Substitutions in a minibinder directed at acylphosphatase

The target is acylphosphatase from Candidatus Nealsonbacteria.

Target sequence: MIFFRRKKEQKQGEEDKSSSSPFAKAREAKEKARAHIFVFGRVQGVLFRENTKKKAEKLGISGWVKNLRDGRVEAVFEGNKPSVEETVNWARKGPIWAKVDDFSVVWEDCRDEFKNFEIRYDL

Starting binder sequence: SKEEIKEVEKIIYALEKEKKEVFEKIQDLTEILENSPLSKEEYKRIFAEAKRYMDEFERIDRKLKREVRKLLRLQKELKAQ

Predicted starting complex, target first:
């Protein structure tokens, strides 16, 4: 009988080693990433888009953010992997005025599609 | 026409400037709410002020959305010629 304990130990050890290596951190800093997110809750009319743009610009992130007709916020972030990850982690909670009830992210290959970060309107 | 597009672009530029000014006021008040020792009454007062600026921001944003929609329509019409 094979115990499931091995899967737990392997997963934990790999995560610790990956996150602590100086070479992994340097490589990660150069690596490009793209994230496509959807945010649900009290997320419109609370300056979500504007604070997302502020955060993205501070971190050198390109892409866009918009309000959807169904009440969600949708965004795409492209940039250096740690900067995109930081922006995604921030967006899980959003600005103080927001209440995020559900969050989804899809990680995609970076396409260098955008020159800046913009707010778009769902028209 | 190109003239109509330029006029709408001027209006958009002005609205973006106004929106940014209001946003910065909200951010200043938000910083106080997050980081300052406040009495219950001070907190309520500043929160209400921030909310009033958020309402103003929404008015500007609605106007901006209308002008962006107009700009896209005018650009599409010009392209079709």
């Amino acid at each position: 009988m094979i115990f499931f304990r091995r899967k737990k130990e392997q997963k934990q050890g790999e995560e610790d080693k990956s996150s602590s290596s100086p070479f992994a951190k340097a490589r990660e800093a150069k690596e490009k990433a793209r994230a496509h997110i959807f945010v649900f809750g009290r997320v419109q009319g609370v300056l979500f888009r504007e604070n997302t743009k502020k955060k993205a610009e501070k971190l050198g992130i390109s892409g866009w953010v918009k309000n959807l007709r169904d009440g969600r916020v949708e965004a795409v972030f492209e940039g250096n992997k740690p900067s995109v990850e930081e922006t995604v982690n921030w967006a899980r909670k959003g600005p103080i005025w927001a209440k995020v009830d559900d969050f989804s992210v899809v990680w995609e290959d970076c396409r260098d599609e955008f020159k800046n970060f913009e707010i778009r309107y769902d028209l | 026409s190109k003239e109509e597009i330029k006029e709408v672009e001027k209006i958009i530029y002005a609205l973006e400037k106004e929106k940014k000014e209001v946003f910065e006021k909200i951010q200043d008040l938000t910083e106080i709410l997050e980081n300052s020792p406040l009495s219950k009454e001070e907190y309520k007062r500043i929160f209400a002020e921030a909310k009033r600026y958020m309402d103003e921001f929404e008015r500007i944003d609605r106007k901006l959305k209308r002008e962006v929609r107009k700009l896209l329509r005018l650009q599409k019409e010009l392209k079709a010629q």

All structures and binding outcomes described here come from computation, and none from experimental measurement.

Round 1 puts asparagine in place of Glu58 and tyrosine in place of Lys65 in binder helix 2. Glu58 lies against target Gly45, and Lys65 against target Tyr121 and Leu123. Predicted affinity increases, and this design becomes the baseline for further substitutions. Both new residues keep those contacts and add hydrogen bonds to the target backbone, Asn58 at Gly45 and Tyr65 at Asp122. Either bond could contribute to the gain.

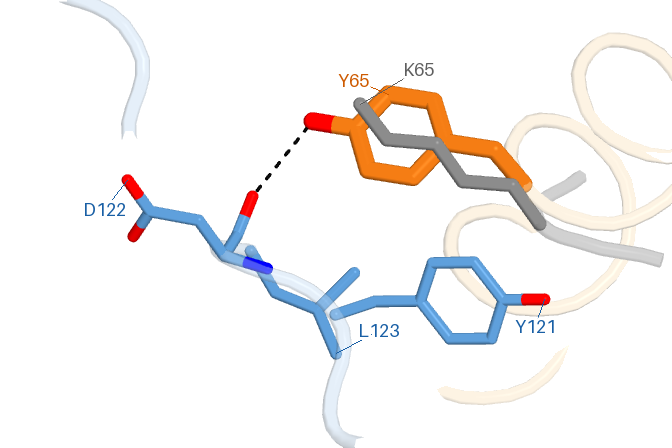
Tyrosine in place of Lys65 beside target Tyr121, Asp122 and Leu123, with the old side chain gray, the new one orange and target residues blue. Here and below, any dashes link polar atoms that lie close in one sampled model; only those that persist from model to model count as bonds in the text.

Round 2 tries histidine in place of Asn35, a helix 1 residue with no persistent target contact. The substitution is predicted to be neutral and is not kept. Histidine also fails to engage the target, which probably explains the result.

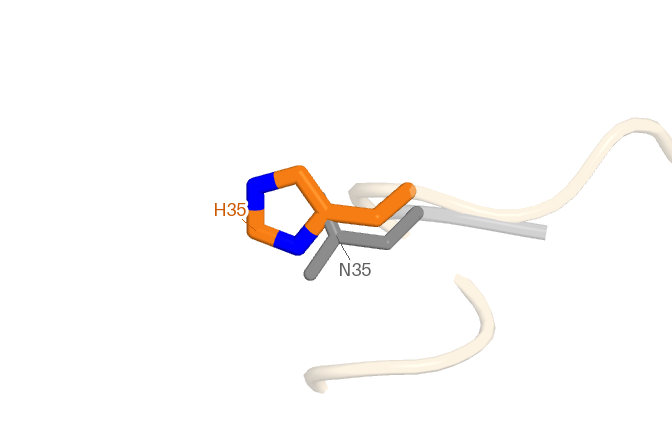
Histidine in place of Asn35, with no target residue near enough to show.

Round 3 introduces leucine in place of Val68, which touches target Tyr121 and Leu123 from helix 2. This is expected to enhance affinity, and Leu68 joins the baseline. It has the same partners, while binder Asp61 regains packing against Tyr121 that was lost in round 1. The longer aliphatic side chain plausibly fits these hydrophobic loop residues more closely.

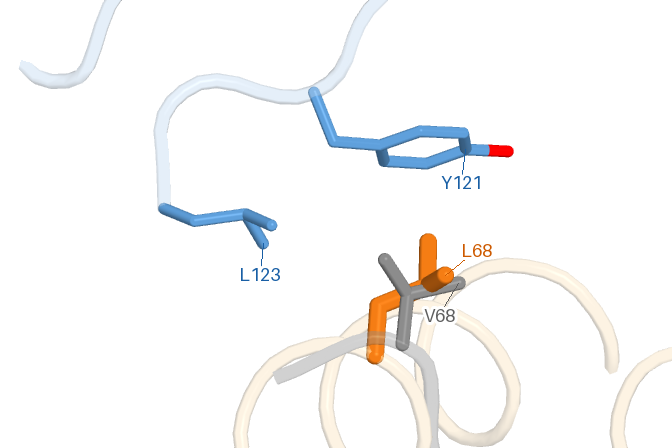
Leucine in place of Val68, beside target Tyr121 and Leu123.

Round 4 tests leucine in place of Met54, which rests on target Leu47 and Trp97 from helix 2. Predicted affinity is essentially unchanged, so methionine stays. Leucine reaches both partners and seems an adequate hydrophobic replacement, although binder Thr30 and Leu33 lose their contacts with Trp97.

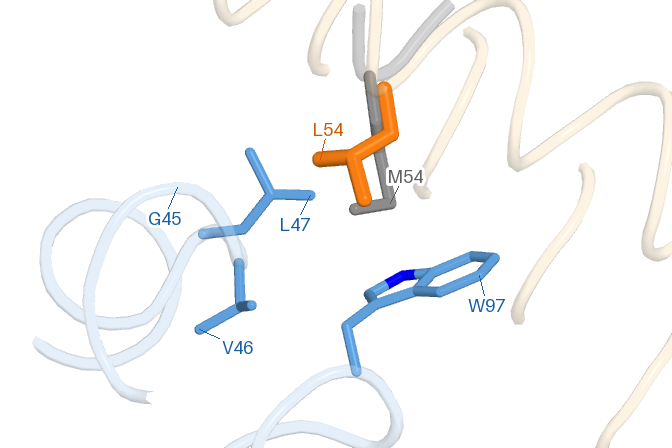
Leucine in place of Met54, with target Gly45, Val46, Leu47 and Trp97.

Round 5 combines valine in place of Tyr65 with isoleucine in place of Leu68. Both original residues contact target Tyr121 and Leu123, and Tyr65 also bonds to the Asp122 backbone. The pair is predicted to be deleterious and is dropped. Val65 retains only Tyr121, and Ile68 only Leu123. These beta-branched residues apparently cover the loop less well, and a new hydrogen bond from binder Arg69 to the Asp122 backbone does not compensate.

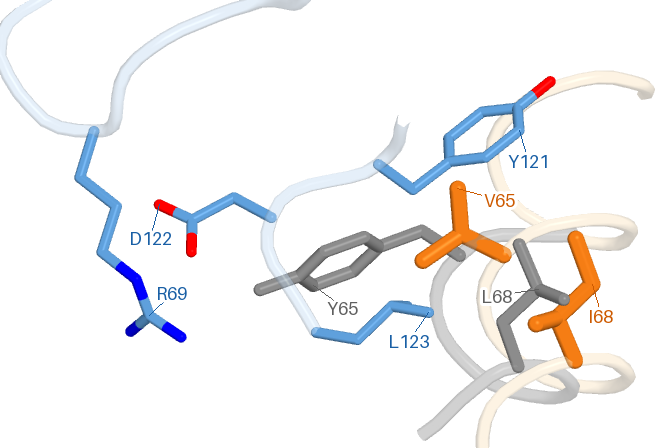
Valine in place of Tyr65 and isoleucine in place of Leu68, near target Tyr121, Asp122 and Leu123.

Round 6 puts lysine in place of binder Arg69, a helix 2 residue close to the target's own Arg69. No appreciable change in affinity is predicted, and the baseline stands. Lysine grazes target Leu123, and binder Tyr65 gains packing against target Asp122. The close pairing of positive charges disappears, suggesting that it costs little.

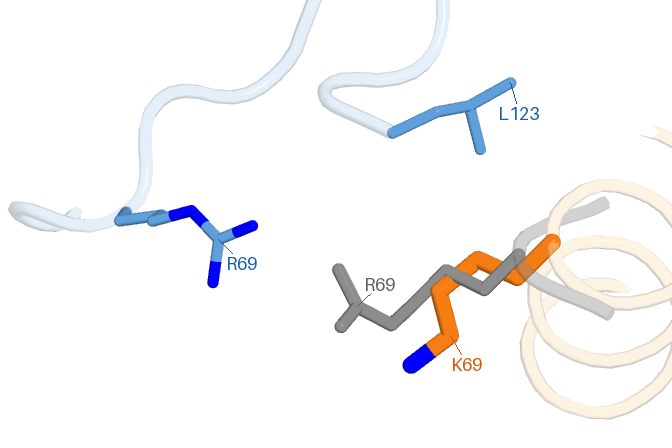
Lysine in place of binder Arg69, with target Arg69 and Leu123.

Round 7 introduces proline in place of Asp61 in helix 2. The aspartate forms a salt bridge with target Arg49, sits near Glu50, and both touches and hydrogen-bonds to Tyr121. Predicted affinity decreases sharply, and aspartate is retained. Proline makes no lasting contact, binder Tyr65 loses its backbone bond, and binder Leu68 leaves Tyr121. Both the lost polar interactions and proline's tendency to distort helices are likely causes.

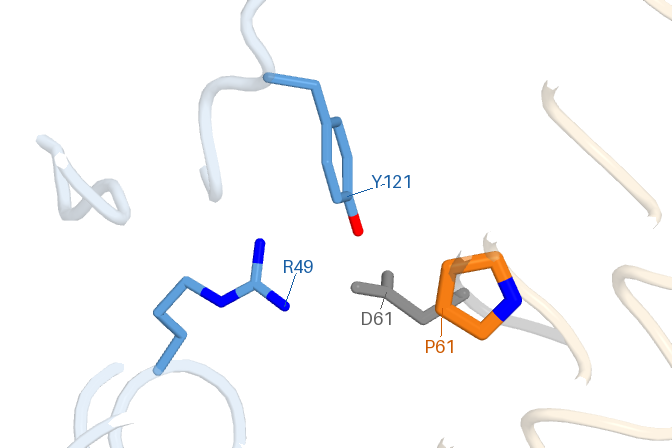
Proline in place of Asp61, beside target Arg49 and Tyr121.

Round 8 pairs serine in place of Thr30 in helix 1 with asparagine in place of Phe57 in helix 2. Thr30 touches target Ile96 and hydrogen-bonds to Trp97, while Phe57 lies against target Leu47 and Glu50. The combination is predicted to be neutral and is set aside. Ser30 keeps only the hydrogen bond. Asn57 touches Leu47 and bonds to Glu50, and binder Lys19 trades its bond to target Tyr121 for a salt bridge with Glu50. New polar contacts may offset the lost packing.

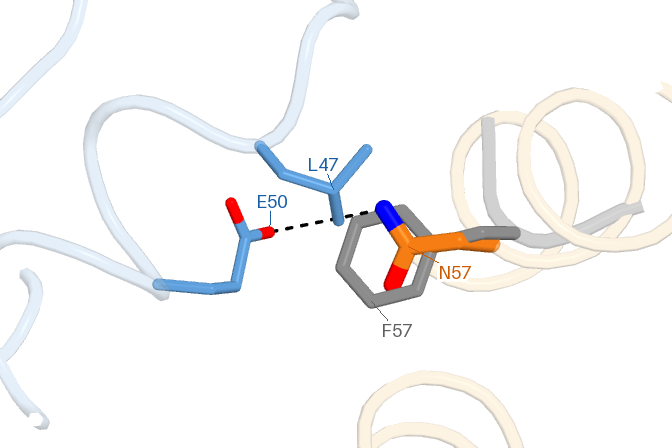
Asparagine in place of Phe57, with target Leu47 and Glu50.

Round 9 places tyrosine at Phe57 and serine at both Asn58 and Tyr65. On the target, Phe57 contacts Leu47 and Glu50, Asn58 contacts Gly45, and Tyr65 spans Tyr121 to Leu123. The set is expected to reduce affinity greatly and is discarded. Tyr57 adds a hydrogen bond to Glu50, but Ser58 scarcely reaches Gly45 and Ser65 touches only Tyr121. The serines appear too short to preserve the two backbone hydrogen bonds.

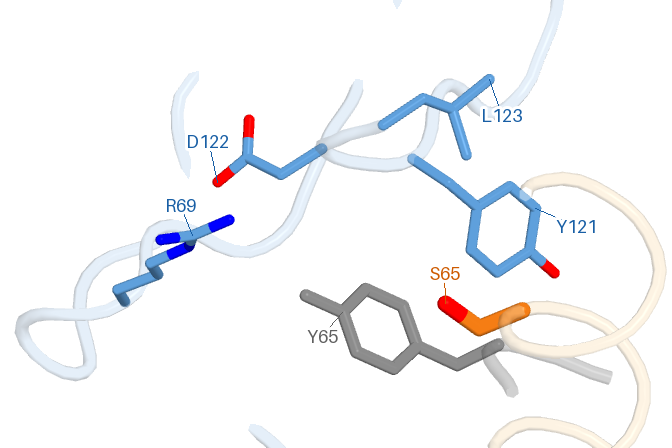
Serine in place of Tyr65, with target Arg69, Tyr121, Asp122 and Leu123.

Round 10 tests methionine in place of Asn58, the hydrogen-bond partner of target Gly45, and glutamine in place of Leu72, which brushes target Leu123 from helix 2. Predicted affinity decreases, and neither is kept. Gln72 remains marginal, while Met58 touches Gly45 without bonding to it. The missing bond is a plausible cause, though the two substitutions are not tested separately.

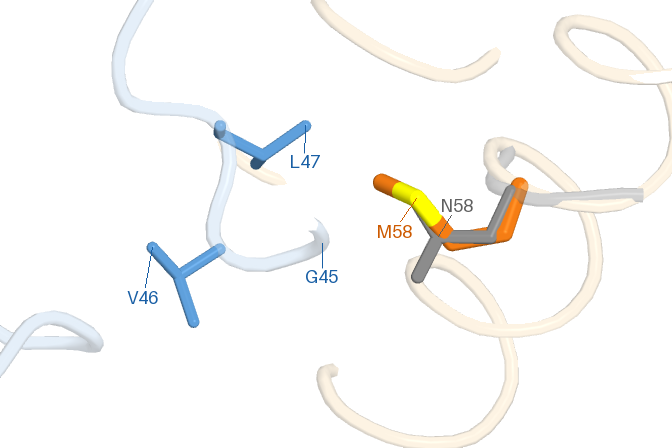
Methionine in place of Asn58, beside target Gly45, Val46 and Leu47.

Round 11 brings threonine in place of Ile26 in helix 1, glutamine in place of Met54 and aspartate in place of Phe57. All three original residues touch target Leu47, with Met54 also meeting Trp97 and Phe57 meeting Glu50. Predicted affinity holds roughly level, leaving the baseline unchanged. All three replacements still reach Leu47, and Gln54 keeps Trp97 and adds target Val46. Asp57 brings a like charge near Glu50, perhaps balanced by a new salt bridge from binder Lys19 to that glutamate.

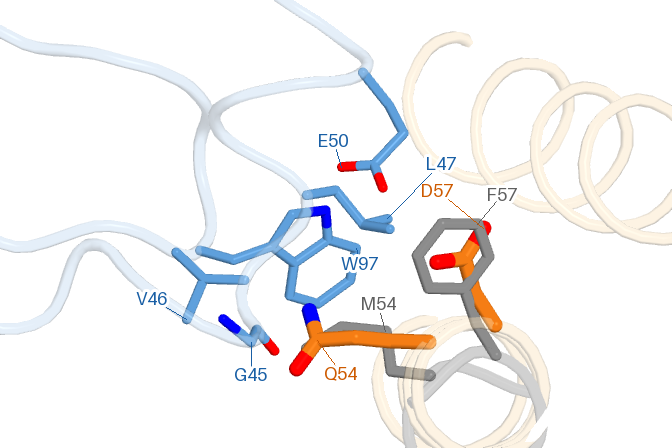
Glutamine in place of Met54 and aspartate in place of Phe57, near target Val46, Leu47, Glu50 and Trp97.

Round 12 combines alanine in place of Met54, which contacts target Leu47 and Trp97, with tyrosine in place of Leu68, which contacts target Tyr121 and Leu123. The pair is predicted to be strongly deleterious and is rejected. Tyr68 keeps both partners, but Ala54 loses Trp97 and hardly reaches Leu47. Hydrogen bonds from binder Gln27 to target Asn51 and from binder Thr30 to Trp97 also disappear. A gap at position 54 is a likely cause, although the bulk of Tyr68 may contribute.

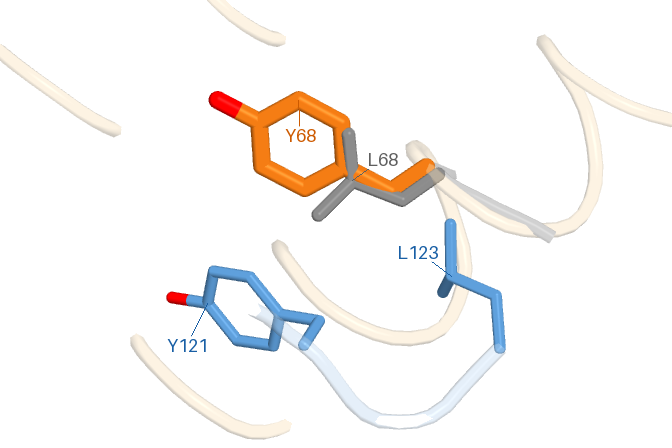
Tyrosine in place of Leu68, beside target Tyr121 and Leu123.

Round 13 introduces methionine in place of Lys19 and alanine in place of Thr30 in helix 1, with isoleucine in place of Met54. On the target, Lys19 bonds to Tyr121, Thr30 touches Ile96 and bonds to Trp97, and Met54 meets Leu47 and Trp97. The combination is predicted to be beneficial, and all three enter the baseline. Met19 only skims Tyr121, Ala30 lies against Trp97, and Ile54 keeps both partners. Binder Ile26 gains contact with Trp97, and binder Leu33 with Ile96. Closer nonpolar packing around this loop may outweigh the lost hydrogen bonds, but no single substitution can be credited.

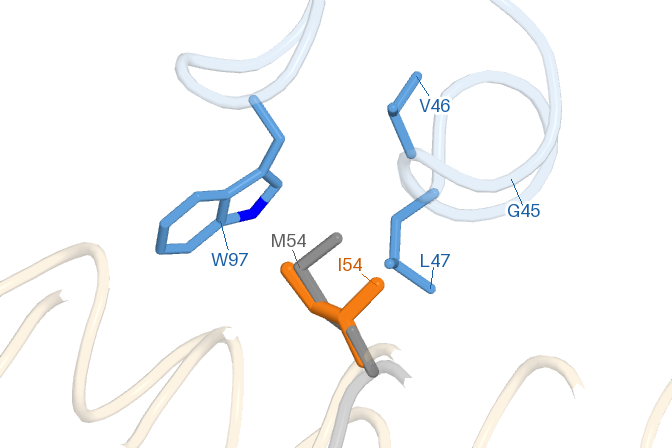
Isoleucine in place of Met54, with target Gly45, Val46, Leu47 and Trp97.

Round 14 puts valine in place of Ala50 and proline in place of Leu72, helix 2 residues that now rest on target Trp97 and Leu123, respectively. A large decrease in affinity is predicted, and the baseline stands. Val50 still touches Trp97, but binder Leu33 loses both Ile96 and Trp97, and Pro72 makes only glancing contact with Leu123. Valine may crowd the tryptophan, proline may disturb the helix, or both.

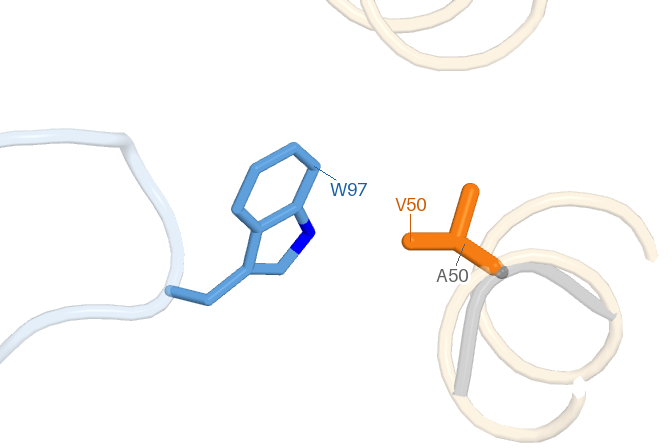
Valine in place of Ala50, beside target Trp97.

Round 15 tries valine in place of Phe23, glutamine in place of Asn58 and valine in place of Leu68. From helix 1, Phe23 covers target Leu47, Glu50, Asn51 and Lys54. Asn58 bonds to target Gly45, and Leu68 touches target Tyr121 and Leu123. These substitutions are expected to reduce affinity substantially and are dropped. Gln58 and Val68 keep their partners, but Val23 loses Asn51 and Lys54, and binder Asp61 and Leu64 lose contacts with Tyr121. Reduced coverage of the target helix probably adds to the cost of reversing round 3.

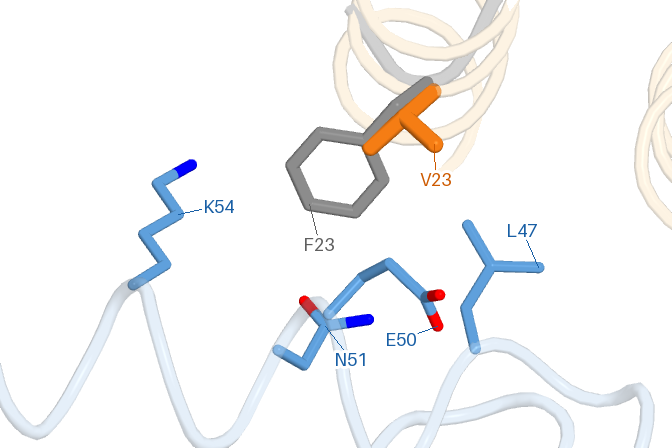
Valine in place of Phe23, with target Leu47, Glu50, Asn51 and Lys54.

Round 16 tests leucine in place of Glu34 in helix 1, with tyrosine in place of Leu64 and arginine in place of Leu68 in helix 2. Glu34 touches target Ile96, both leucines touch target Tyr121, and Leu68 also meets Leu123. The set is predicted to be neutral and is not adopted. Leu34 and Tyr64 keep their partners, whereas Arg68 retains only Leu123. Added packing of binder Tyr65 against target Asp122 might compensate, but the contacts do not settle this.

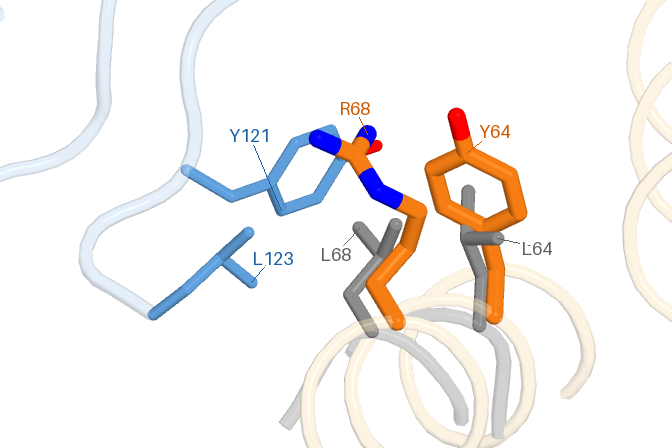
Arginine in place of Leu68 and tyrosine in place of Leu64, beside target Tyr121 and Leu123.

The best design is that of round 13, carrying Met19, Ala30, Ile54, Asn58, Tyr65 and Leu68. Its predicted affinity is far above that of the start, and its interface is modelled with confidence.

Final binder sequence: SKEEIKEVEKIIYALEKEMKEVFEKIQDLAEILENSPLSKEEYKRIFAEAKRYIDEFNRIDRKLYRELRKLLRLQKELKAQ

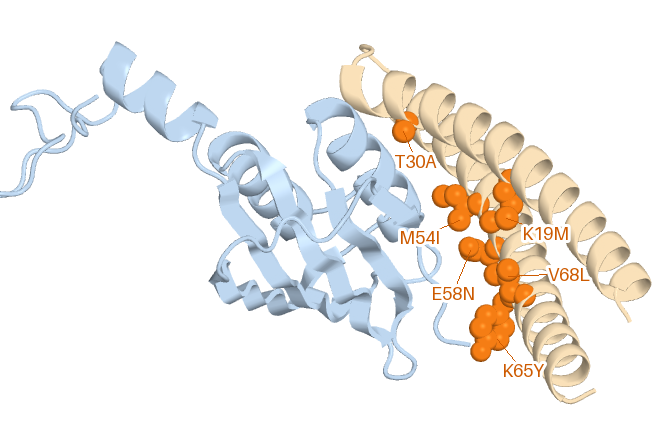
The final complex, with the target pale blue, the binder pale orange and side chains that differ from the start as orange spheres.

Overall, the predictions favor a binder that surrounds target Leu47, Ile96 and Trp97 with nonpolar side chains. Binder Phe23, Ile26, Leu33, Phe47 and Ile54 supply bulk, while Ala30 and Ala50 stay small beside the tryptophan. At target Tyr121 to Leu123, they favor tyrosine at binder position 65 and leucine over valine at 68. The favored polar contacts join binder Asn58 and Tyr65 to the target backbone, and binder Asp61 to target Arg49 and Tyr121. Binder positions 54 and 57 tolerate polar residues in some combinations, and the substitutions at 35 and 69 matter little. The predictions argue against proline at 61 and, with the caution due to combined substitutions, against proline at 72, valine at 50, loss of the hydrogen bond at 58, and small side chains at 23, 54 and 65.